Client: This site on the YceI-like lipid/polyisoprenoid-binding domain protein from Chitinophagaceae mixes greasy loop residues with histidines, a glutamate and lysines. How does a binder cover the greasy part while satisfying the polar groups beside it?

The target is: MKTSRTTLFLLTLFFAFTSSIAHAQTKYQSIGGVKLVIEGTSNVHDWDMKSDKGYCSSLFDITNTGTLNGVSYINFMVPAESLKSEHSGMDKNTYKALNTGKYTNISFTAAAVTVKPTGAAGYVLTAKGKLTISGVTRDVVLTANGTMNADKSISYNGSYKLKMTDYNVEPPSIMLGAIKTGEFVTVKFDLLLRSI

The starting minibinder, 87 residues long, is: MEEFAEFVKKMKKKIKKGELSPEERAEILFDMQEYLELPGNPKNAEVYELIAELLDVMIEYSSKEFKNAAKAVKKVIKKLIEEAKKQ

Co-folded model of the target and the binder:
């Protein structure tokens, strides 16, 4: 076989170059429900509400070495009536304030996501997206701490502070206005995503 | 109205006997709110005075944290009693 050393060199160089830049886009979705904790204040005491019924899907750009290189989109939703406190009366007040009979879901969508490595299998995601609550959509920036797990699943957690009146949600007033909730809430999220 | 008066009487008795958990006591506040929000229920001095009676028992027999909530509600109820009596 008469293969010139120039021809073999070019084939070797081409193979090494192509193997170092291979990427794959893979769909991921949440497993076991997205865990949310909504924390707020009042003139009397702090309160929280929880859900484990959120759903999230994303399209990840993963290198052939298993490195998360990019995120093309994030789609998140949660049924608003999946938010529960320790008190059914508080739940009813919240559902009234959110107008859940008309707006059944809270959602976040992003198509501008940056990924920054933070060390061994760790990442920070910065998602510029749209948060919709009670029919009102706002541009927001969410930050999440991510981990690529050994089983190829991806764990994310983070928090976001919002003002309810930015979404035309009046902070619930309880017992004829005697108990007034603070206008700010902190949303904490914790999710596990797996490839589909 | 008679049903609300019986509800108040029953809840006062249970609170005094220590038969309600903190969570169950907090639900009483929401139950009173729901009564006031139902369109067929009266919003008069008699109803507000029953609420004030129940709140007095809640204040006397509750932890400091819940006591503060009940006191905040009582201030509003006292104002409503005064307003209802001017009519």
């Amino acid at each position: 076989m008469k293969t010139s050393r120039t021809t073999l060199f070019l084939l070797t160089l081409f193979f090494a170059f192509t193997s170092s830049i291979a990427h794959a886009q893979t769909k991921y979705q949440s497993i076991g429900g997205v865990k949310l904790v909504i924390e707020g204040t009042s003139n009397v005491h702090d309160w929280d509400m929880k859900s484990d019924k959120g759903y999230c899907s994303s399209l990840f750009d993963i290198t052939n070495t298993g490195t998360l290189n990019g995120v093309s989109y994030i789609n998140f939703m949660v049924p608003a009536e999946s938010l529960k406190s320790e008190h059914s009366g508080m739940d009813k007040n919240t559902y009234k304030a959110l107008n859940t009979g008309k707006y059944t879901n809270i959602s976040f969508t992003a198509a501008a996501v940056t990924v920054k490595p933070t060390g061994a299998a760790g990442y920070v995601l910065t998602a510029k997206g749209k948060l919709t609550i009670s029919g009102v959509t706002r541009d927001v920036v969410l930050t999440a701490n991510g981990t690529m797990n050994a089983d190829k699943s991806i764990s994310y957690n983070g928090s976001y502070k919002l003002k309810m009146t930015d979404y035309n949600v009046e902070p619930p007033s309880i017992m004829l206005g005697a108990i007034k909730t603070g206008e700010f809430v902190t949303v904490k999220f914790d999710l596990l995503l797996r490839s589909i | 109205m008679e049903e609300f008066a019986e509800f108040v009487k029953k809840m006062k008795k249970k609170i005094k006997k220590g038969e309600l958990s903190p969570e169950e006591r907090a639900e009483i506040l929401f139950d009173m709110q729901e009564y006031l929000e139902l369109p067929g229920n009266p919003k008069n001095a008699e109803v507000y005075e029953l609420i004030a009676e129940l709140l007095d028992v809640m204040i006397e027999y509750s932890s400091k944290e819940f006591k503060n909530a009940a006191k905040a509600v009582k201030k509003v109820i006292k104002k409503l009693i005064e307003e209802a009596k001017k009519q």

Consultant: It begins by using two helices. Binder helix 2 runs past the target's His87, Ser88, Lys92 and Lys96 and reaches Ile174 and Met175, while helix 4 rests on the target loop from Met175 to Ile179. All structures and outcomes here are computed, with predicted complexes judged at their interface, and none is measured.

Client: The first trial is E46K, a charge reversal in helix 3. What does binder Glu46 touch, and what happens?

Consultant: It has no steady contact with the target. The variant scores below the starting design, which remains our working design. Its placement on the target is uncertain, and contacts don't explain the drop.

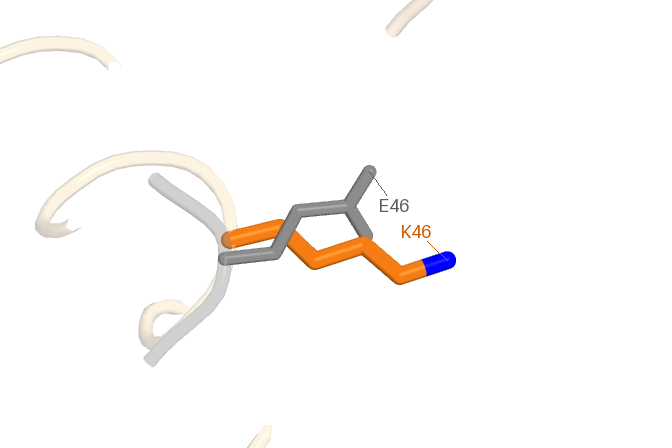
E46K overlaid on the earlier pose, with the old side chain gray and the new one orange; target residues, blue in these close-ups, are too distant to appear. In every panel, a dashed line is a polar contact in that particular model; the text counts only contacts that most of the models share.

Client: What about E23Y+Q33N+A72F?

Consultant: Binder Glu23 lies against the target's His87, near the like-charged Glu86. Gln33 packs on target Ile174 and hydrogen-bonds to Asn93 and the Met175 backbone, while binder Ala72 grazes target Ala178. The trial scores level with the working design and is not kept. Tyr23 covers Glu86 and His87, Phe72 meets Ala178, and Asn33 retains the backbone bond. Bonds to Asn93 and from binder Glu27 to target Ser88 disappear, so gains and losses may cancel.

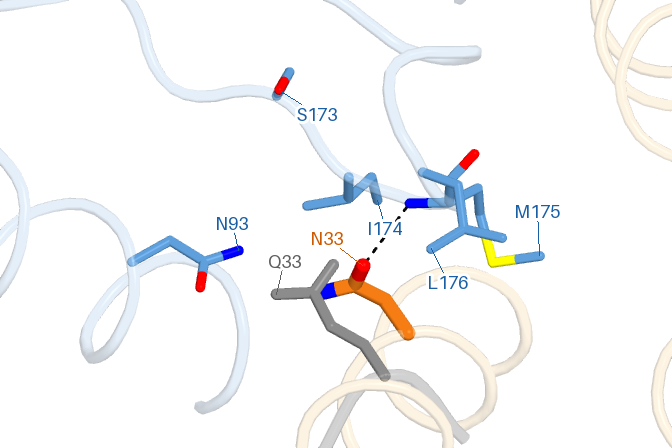
Q33N with target Asn93, Ile174 and Met175.

Client: And D56E, which lengthens an acid in helix 3?

Consultant: Binder Asp56 makes no lasting target contact. This mutation scores below the working design, with no reliable pose to show why.

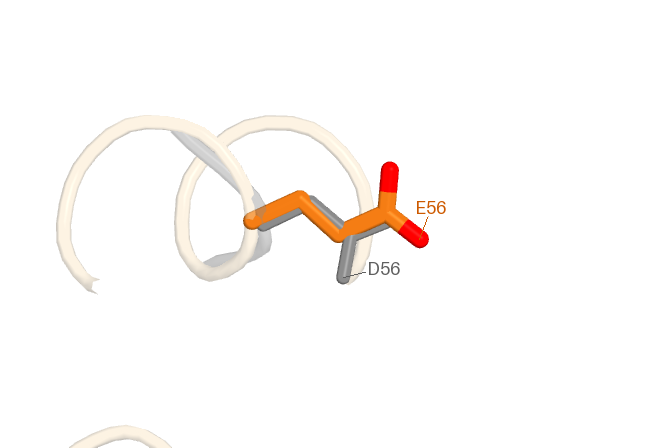
D56E overlaid on the earlier pose, with no target residue near enough to draw.

Client: How does E27N+Q33Y+A72Y fare?

Consultant: Besides Gln33 and Ala72, it replaces binder Glu27, which leans on target His87 and hydrogen-bonds to Ser88's side chain and backbone. It scores below the working design. The pose is doubtful, so I can only suggest that tyrosine is too bulky at 33, or that the Ser88 bonds are missed.

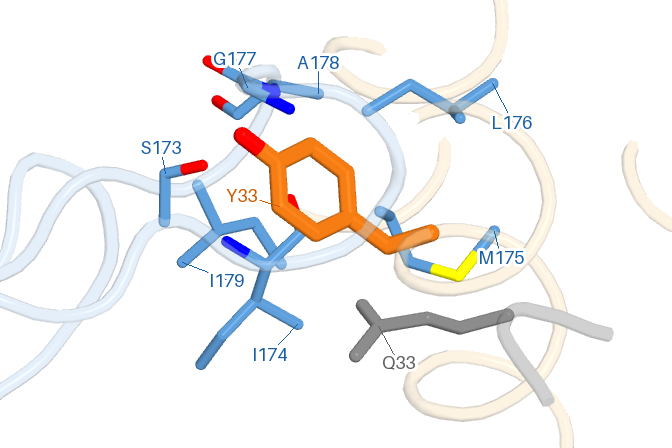
Q33Y overlaid on the earlier pose, beside the target loop from Ser173 to Ile179.

Client: Then P22L+Q33D?

Consultant: Binder Pro22, in helix 2, has no regular target partner, and Gln33 bridges target Asn93 and the Met175 backbone. The pair scores about even with the working design and is set aside. With no trustworthy pose, it says little about either residue.

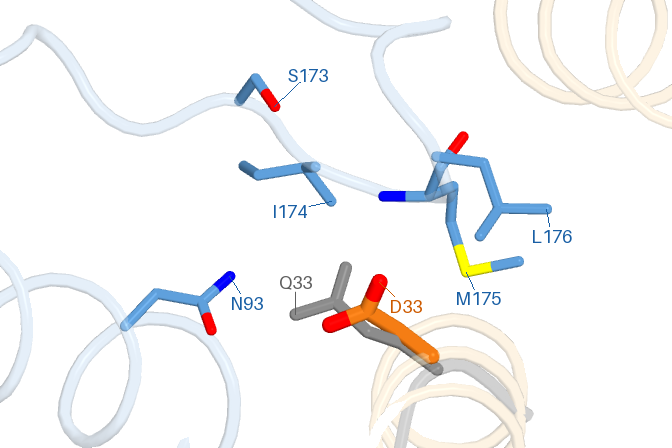
Q33D overlaid on the earlier pose, near target Asn93, Ile174 and Met175.

Client: Suppose the pairing is I15V+Q33D.

Consultant: That couples the same Gln33 mutation with one at binder Ile15, in helix 1 and off the interface. It scores above the working design, and both mutations carry forward. Asp33 gives up target Asn93 but packs on Ile174 and Met175 and keeps the backbone bond. Binder Leu36 now reaches Met175, and Glu23 packs on target Glu86. A short carboxylate suits a backbone NH and may let the loop sit closer. Yet Q33D brought no gain alongside P22L, so it can't take sole credit.

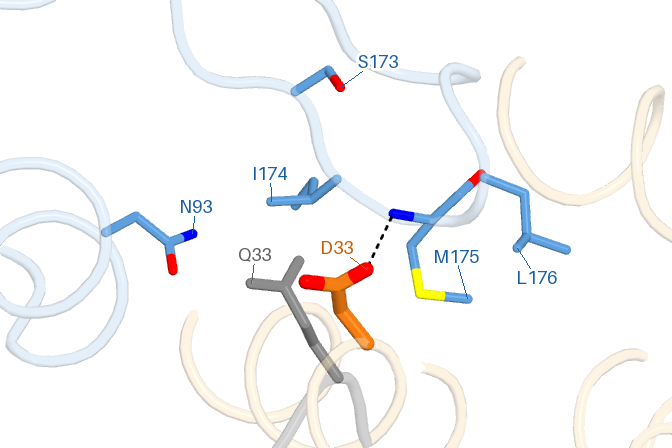
Q33D with target Asn93, Ile174 and Met175.

Client: What comes of E23D+D33S+I51A?

Consultant: Binder Glu23 touches target Glu86, Asp33 holds the Met175 backbone, and Ile51 in helix 3 packs on Met175. The variant scores below the working design. Ser33 still touches the loop but lacks the bond, Ala51 loses contact, and Asp23 just brushes target His45. The binder shifts toward target Val44 and His45, and its Glu27 trades the Ser88 bonds for an awkward approach to Glu86. Loosening two holds on Met175 plausibly lets it slide.

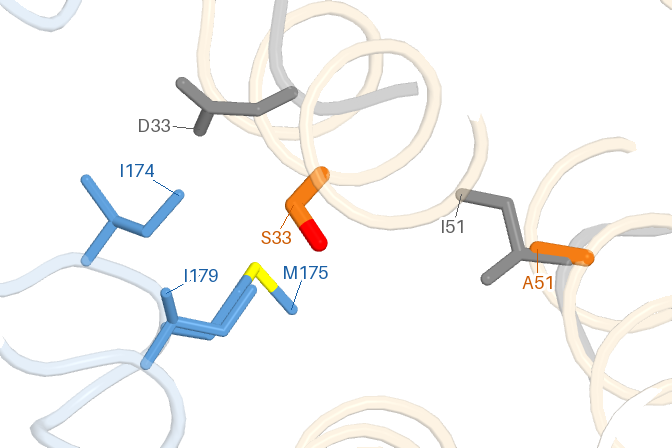
D33S and I51A near target Ile174, Met175 and Ile179, with the old binder overlaid on the new pose.

Client: And E23D+D33G+E37L?

Consultant: Along with Glu23 and Asp33, this changes binder Glu37, which forms a salt bridge with target Lys96. It scores far below the working design, and no dependable pose emerges. Glycine has no side chain to bond with and tends to destabilize helices, while leucine cannot pair with lysine's charge. Either could contribute.

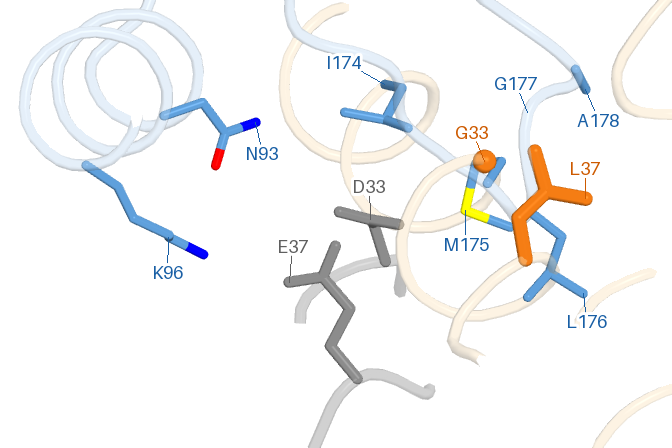
D33G and E37L overlaid on the earlier pose, near target Asn93, Lys96 and Met175.

Client: What does A26E do by itself?

Consultant: Binder Ala26, in helix 2, rests against target His87. The mutation scores above the working design and is adopted. Glu26 packs against both His45 and His87 of the target and hydrogen-bonds to each. Histidine rings can donate hydrogen bonds to a carboxylate, which alanine cannot accept. That apparently outweighs losing binder Glu23's packing on Glu86 and Glu27's bond to the Ser88 backbone.

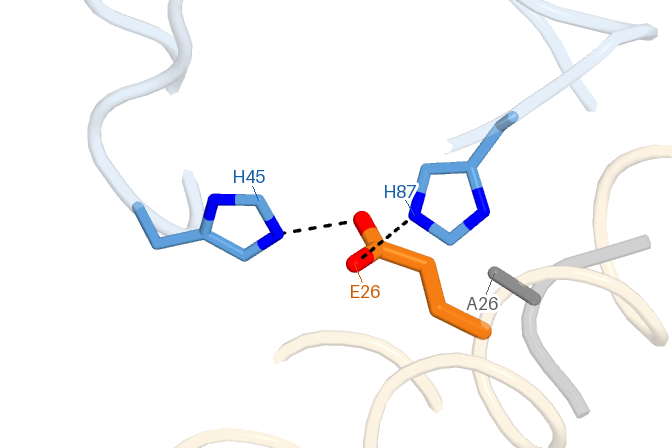
A26E with target His45 and His87.

Client: How about E37S+V73G?

Consultant: Binder Glu37 pairs with target Lys96, and Val73 in helix 4 nestles among target Met175, Ala178 and Ile179. The result scores far below the working design. Ser37 has no partner, and Gly73 hardly reaches the loop. Binder Leu36 and Ile51 also come off Met175, although Val76 picks up target Leu176. The broken salt bridge and the hollowed hydrophobic cluster probably share the cost.

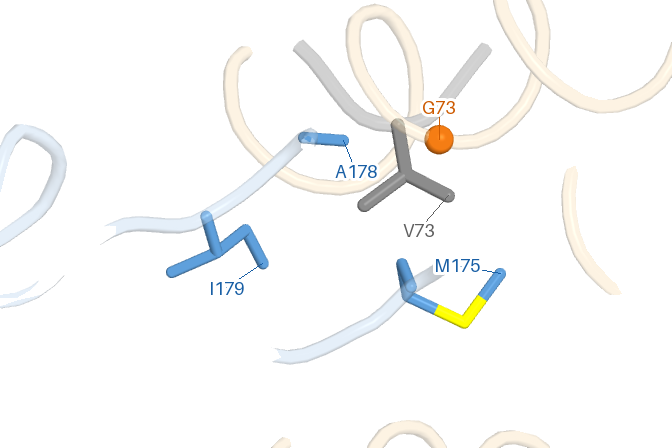
V73G with target Met175, Ala178 and Ile179.

Client: And with E23Q+F30Y+V76A?

Consultant: Binder Glu23 sits near target Glu86, Phe30 lies across target His87, Gly89, Met90 and Ile174, and Val76 packs on target Ala178. This trial scores below the working design. Gln23 gains a bond to the Glu86 backbone and Tyr30 keeps the same neighbors, but Ala76 only skims Ala178. Thinner packing, or a hydroxyl in a largely nonpolar spot, may be responsible.

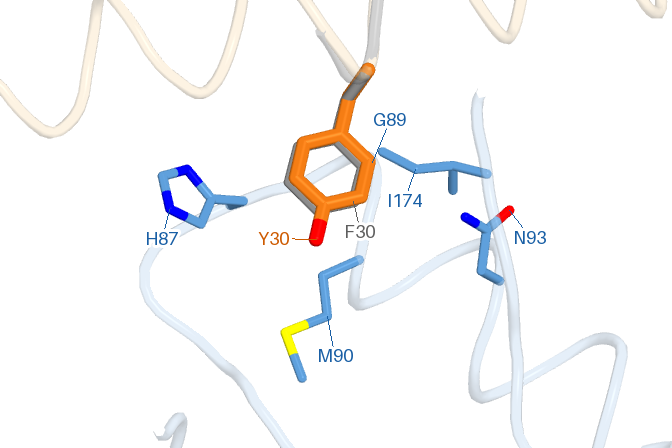
F30Y with target His87, Gly89, Met90 and Ile174.

Client: Where does E27A+E34W+V76L land?

Consultant: Binder Glu27 currently bonds to target His87 and Ser88, Glu34 forms a salt bridge with target Lys92, and Val76 meets Ala178. It scores far below the working design. The predicted placement is unreliable, but removing two polar anchors while adding bulk is a plausible cause.

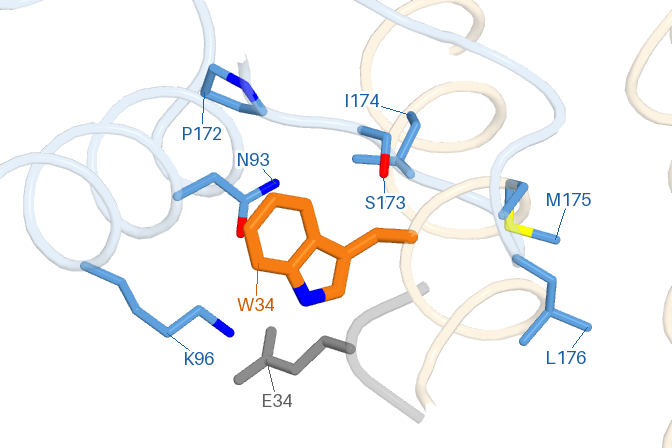
E34W overlaid on the earlier pose, near target Asn93, Lys96 and Ile174.

Client: What about L55I+L80A?

Consultant: Binder Leu55, in helix 3, stays clear of the target, while Leu80 in helix 4 packs on target Leu176. The pair scores above the working design, so both are retained. Ile55 still makes no contact and Ala80 scarcely touches Leu176, but binder Tyr48 and Val76 now pack against it. The smaller side chain may let Leu176 settle among them, though Ile55 could also adjust the helices.

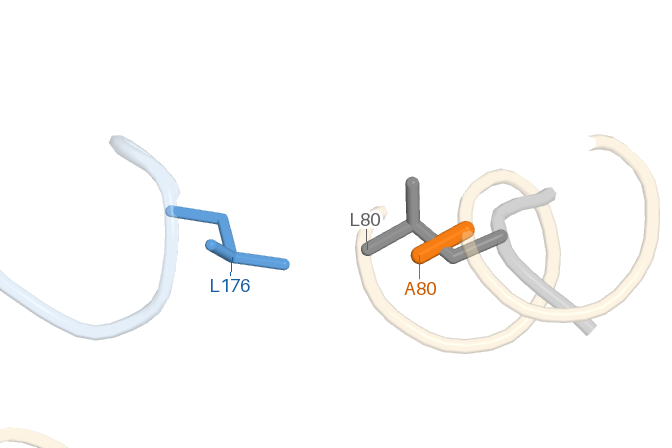
L80A with target Leu176.

Client: Does E26I+G40Q change things?

Consultant: Binder Glu26 bonds to both target histidines, and Gly40, in a loop, has no steady partner. The variant scores below the working design. Ile26 touches both rings but cannot hydrogen-bond to them, and Gln40 only grazes target Leu176. Binder Glu27 loses bonds to target Ser88 and the Gly89 backbone, and the Lys96 salt bridge goes too. Packing seems a poor substitute for those polar links.

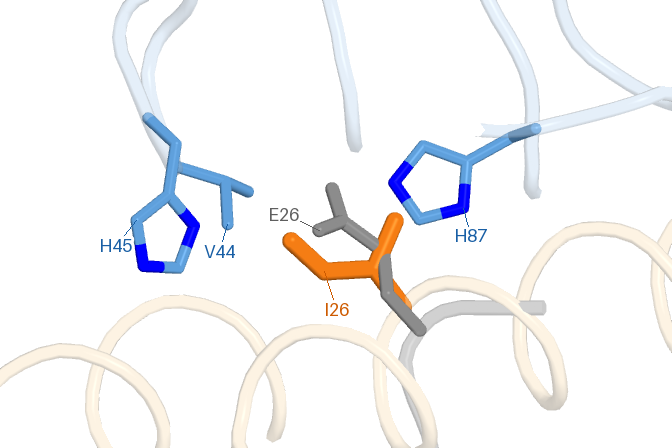
E26I with target Val44, His45 and His87.

Client: And P22L+E26I+I28V?

Consultant: Of these helix 2 residues, only Glu26 steadily engages the target, through His45 and His87. This also scores below the working design. Leu22 and Val28 find no partners, and Ile26 touches only His87. Both isoleucine variants lose the histidine bonds, which supports their importance.

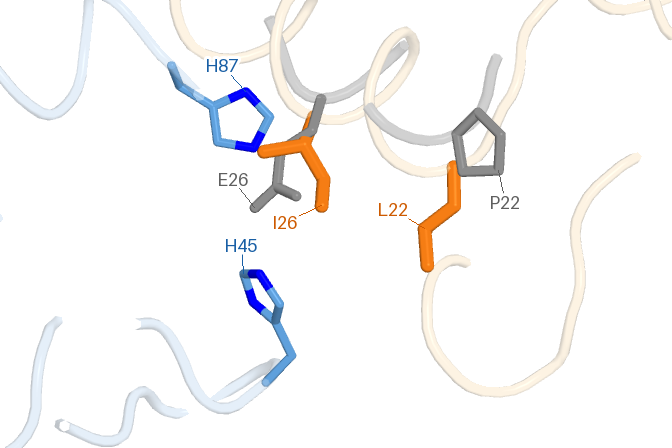
E26I and P22L with target His45 and His87.

Client: What happens with E23N+V73M+I77L?

Consultant: Binder Glu23 lies by target Glu86 and His87, Val73 sits against target Met175, Ala178 and Ile179, and Ile77 brushes target Leu176. The trial scores far below the working design. Asn23 gains a bond to Glu86, and Met73 and Leu77 keep the old neighbors. However, binder Ile51 leaves Met175, and Glu27 loses its bond to target Gly89. Methionine may crowd the cluster, though the contacts hardly explain so large a fall.

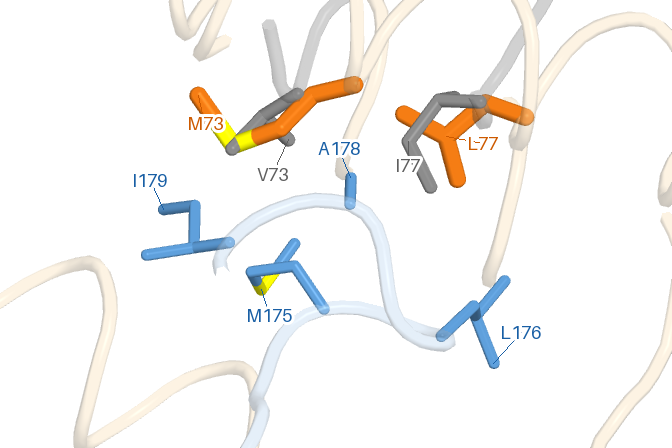
V73M and I77L with target Met175, Leu176, Ala178 and Ile179.

Client: How does E23A+E27D+A72R compare?

Consultant: Binder Glu23 is still near the like-charged target Glu86. Glu27 bonds to target His87, Ser88 and the Gly89 backbone, and Ala72 lightly touches target Val44 and Ala178. The combination scores above the working design and replaces it. Ala23 removes the like charge, and Asp27 keeps only the His87 bond. Arg72 packs on target Asn43 and hydrogen-bonds to its backbone, as suits a long donor side chain. Less repulsion and a new anchor may both help, but neither is isolated.

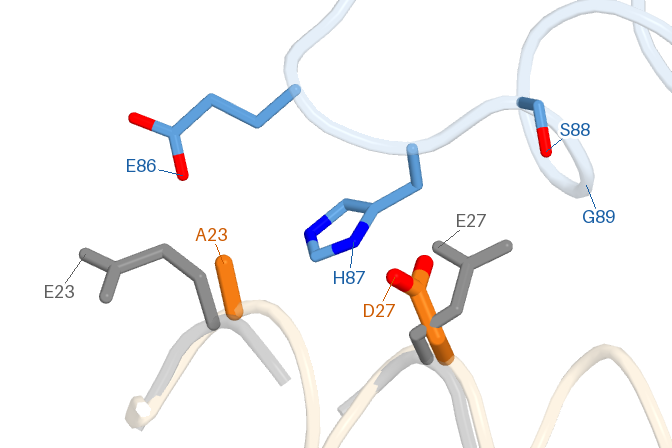
E27D and E23A with target Glu86, His87, Ser88 and Gly89.

Client: Which design is best overall?

Consultant: That one, carrying I15V+E23A+A26E+E27D+Q33D+L55I+A72R+L80A. It scores far above the start and has a confidently predicted interface, though whether it really binds is unknown.

Its sequence is: MEEFAEFVKKMKKKVKKGELSPAEREDILFDMDEYLELPGNPKNAEVYELIAELIDVMIEYSSKEFKNAAKRVKKVIKKAIEEAKKQ

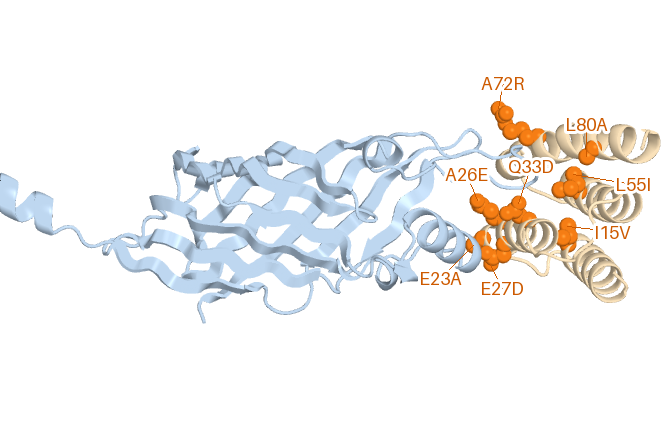
The final complex, with the target pale blue, the binder pale orange and the side chains changed from the start as orange spheres.

Client: So what does this target want from a binder?

Consultant: The predictions favor a snug hydrophobic center with polar anchors around it. Binder Phe30 covers target Gly89, Met90 and Ile174. Binder Met32, Ile51 and Val73 surround target Met175, while Leu36, Tyr48 and Val76 meet target Leu176, with a small residue at binder position 80.

On helix 2 they favor acids: Glu26 for target His45 and His87, Asp27 for His87, Asp33 for the Met175 backbone, and Glu34 and Glu37 for Lys92 and Lys96. Glu26 has the clearest support, since its gain comes from a single mutation. More tentatively, they favor Arg72 reaching the target's Asn43 backbone and a small, neutral residue at 23 beside target Glu86.

They argue against isoleucine at binder position 26, dropping the backbone bond at 33, giving up the lysine salt bridges, and swapping Val73 for glycine or methionine, although each warning comes from combined mutations. Even away from the interface, Glu46 and Asp56 are predicted to be better kept than changed to lysine and glutamate.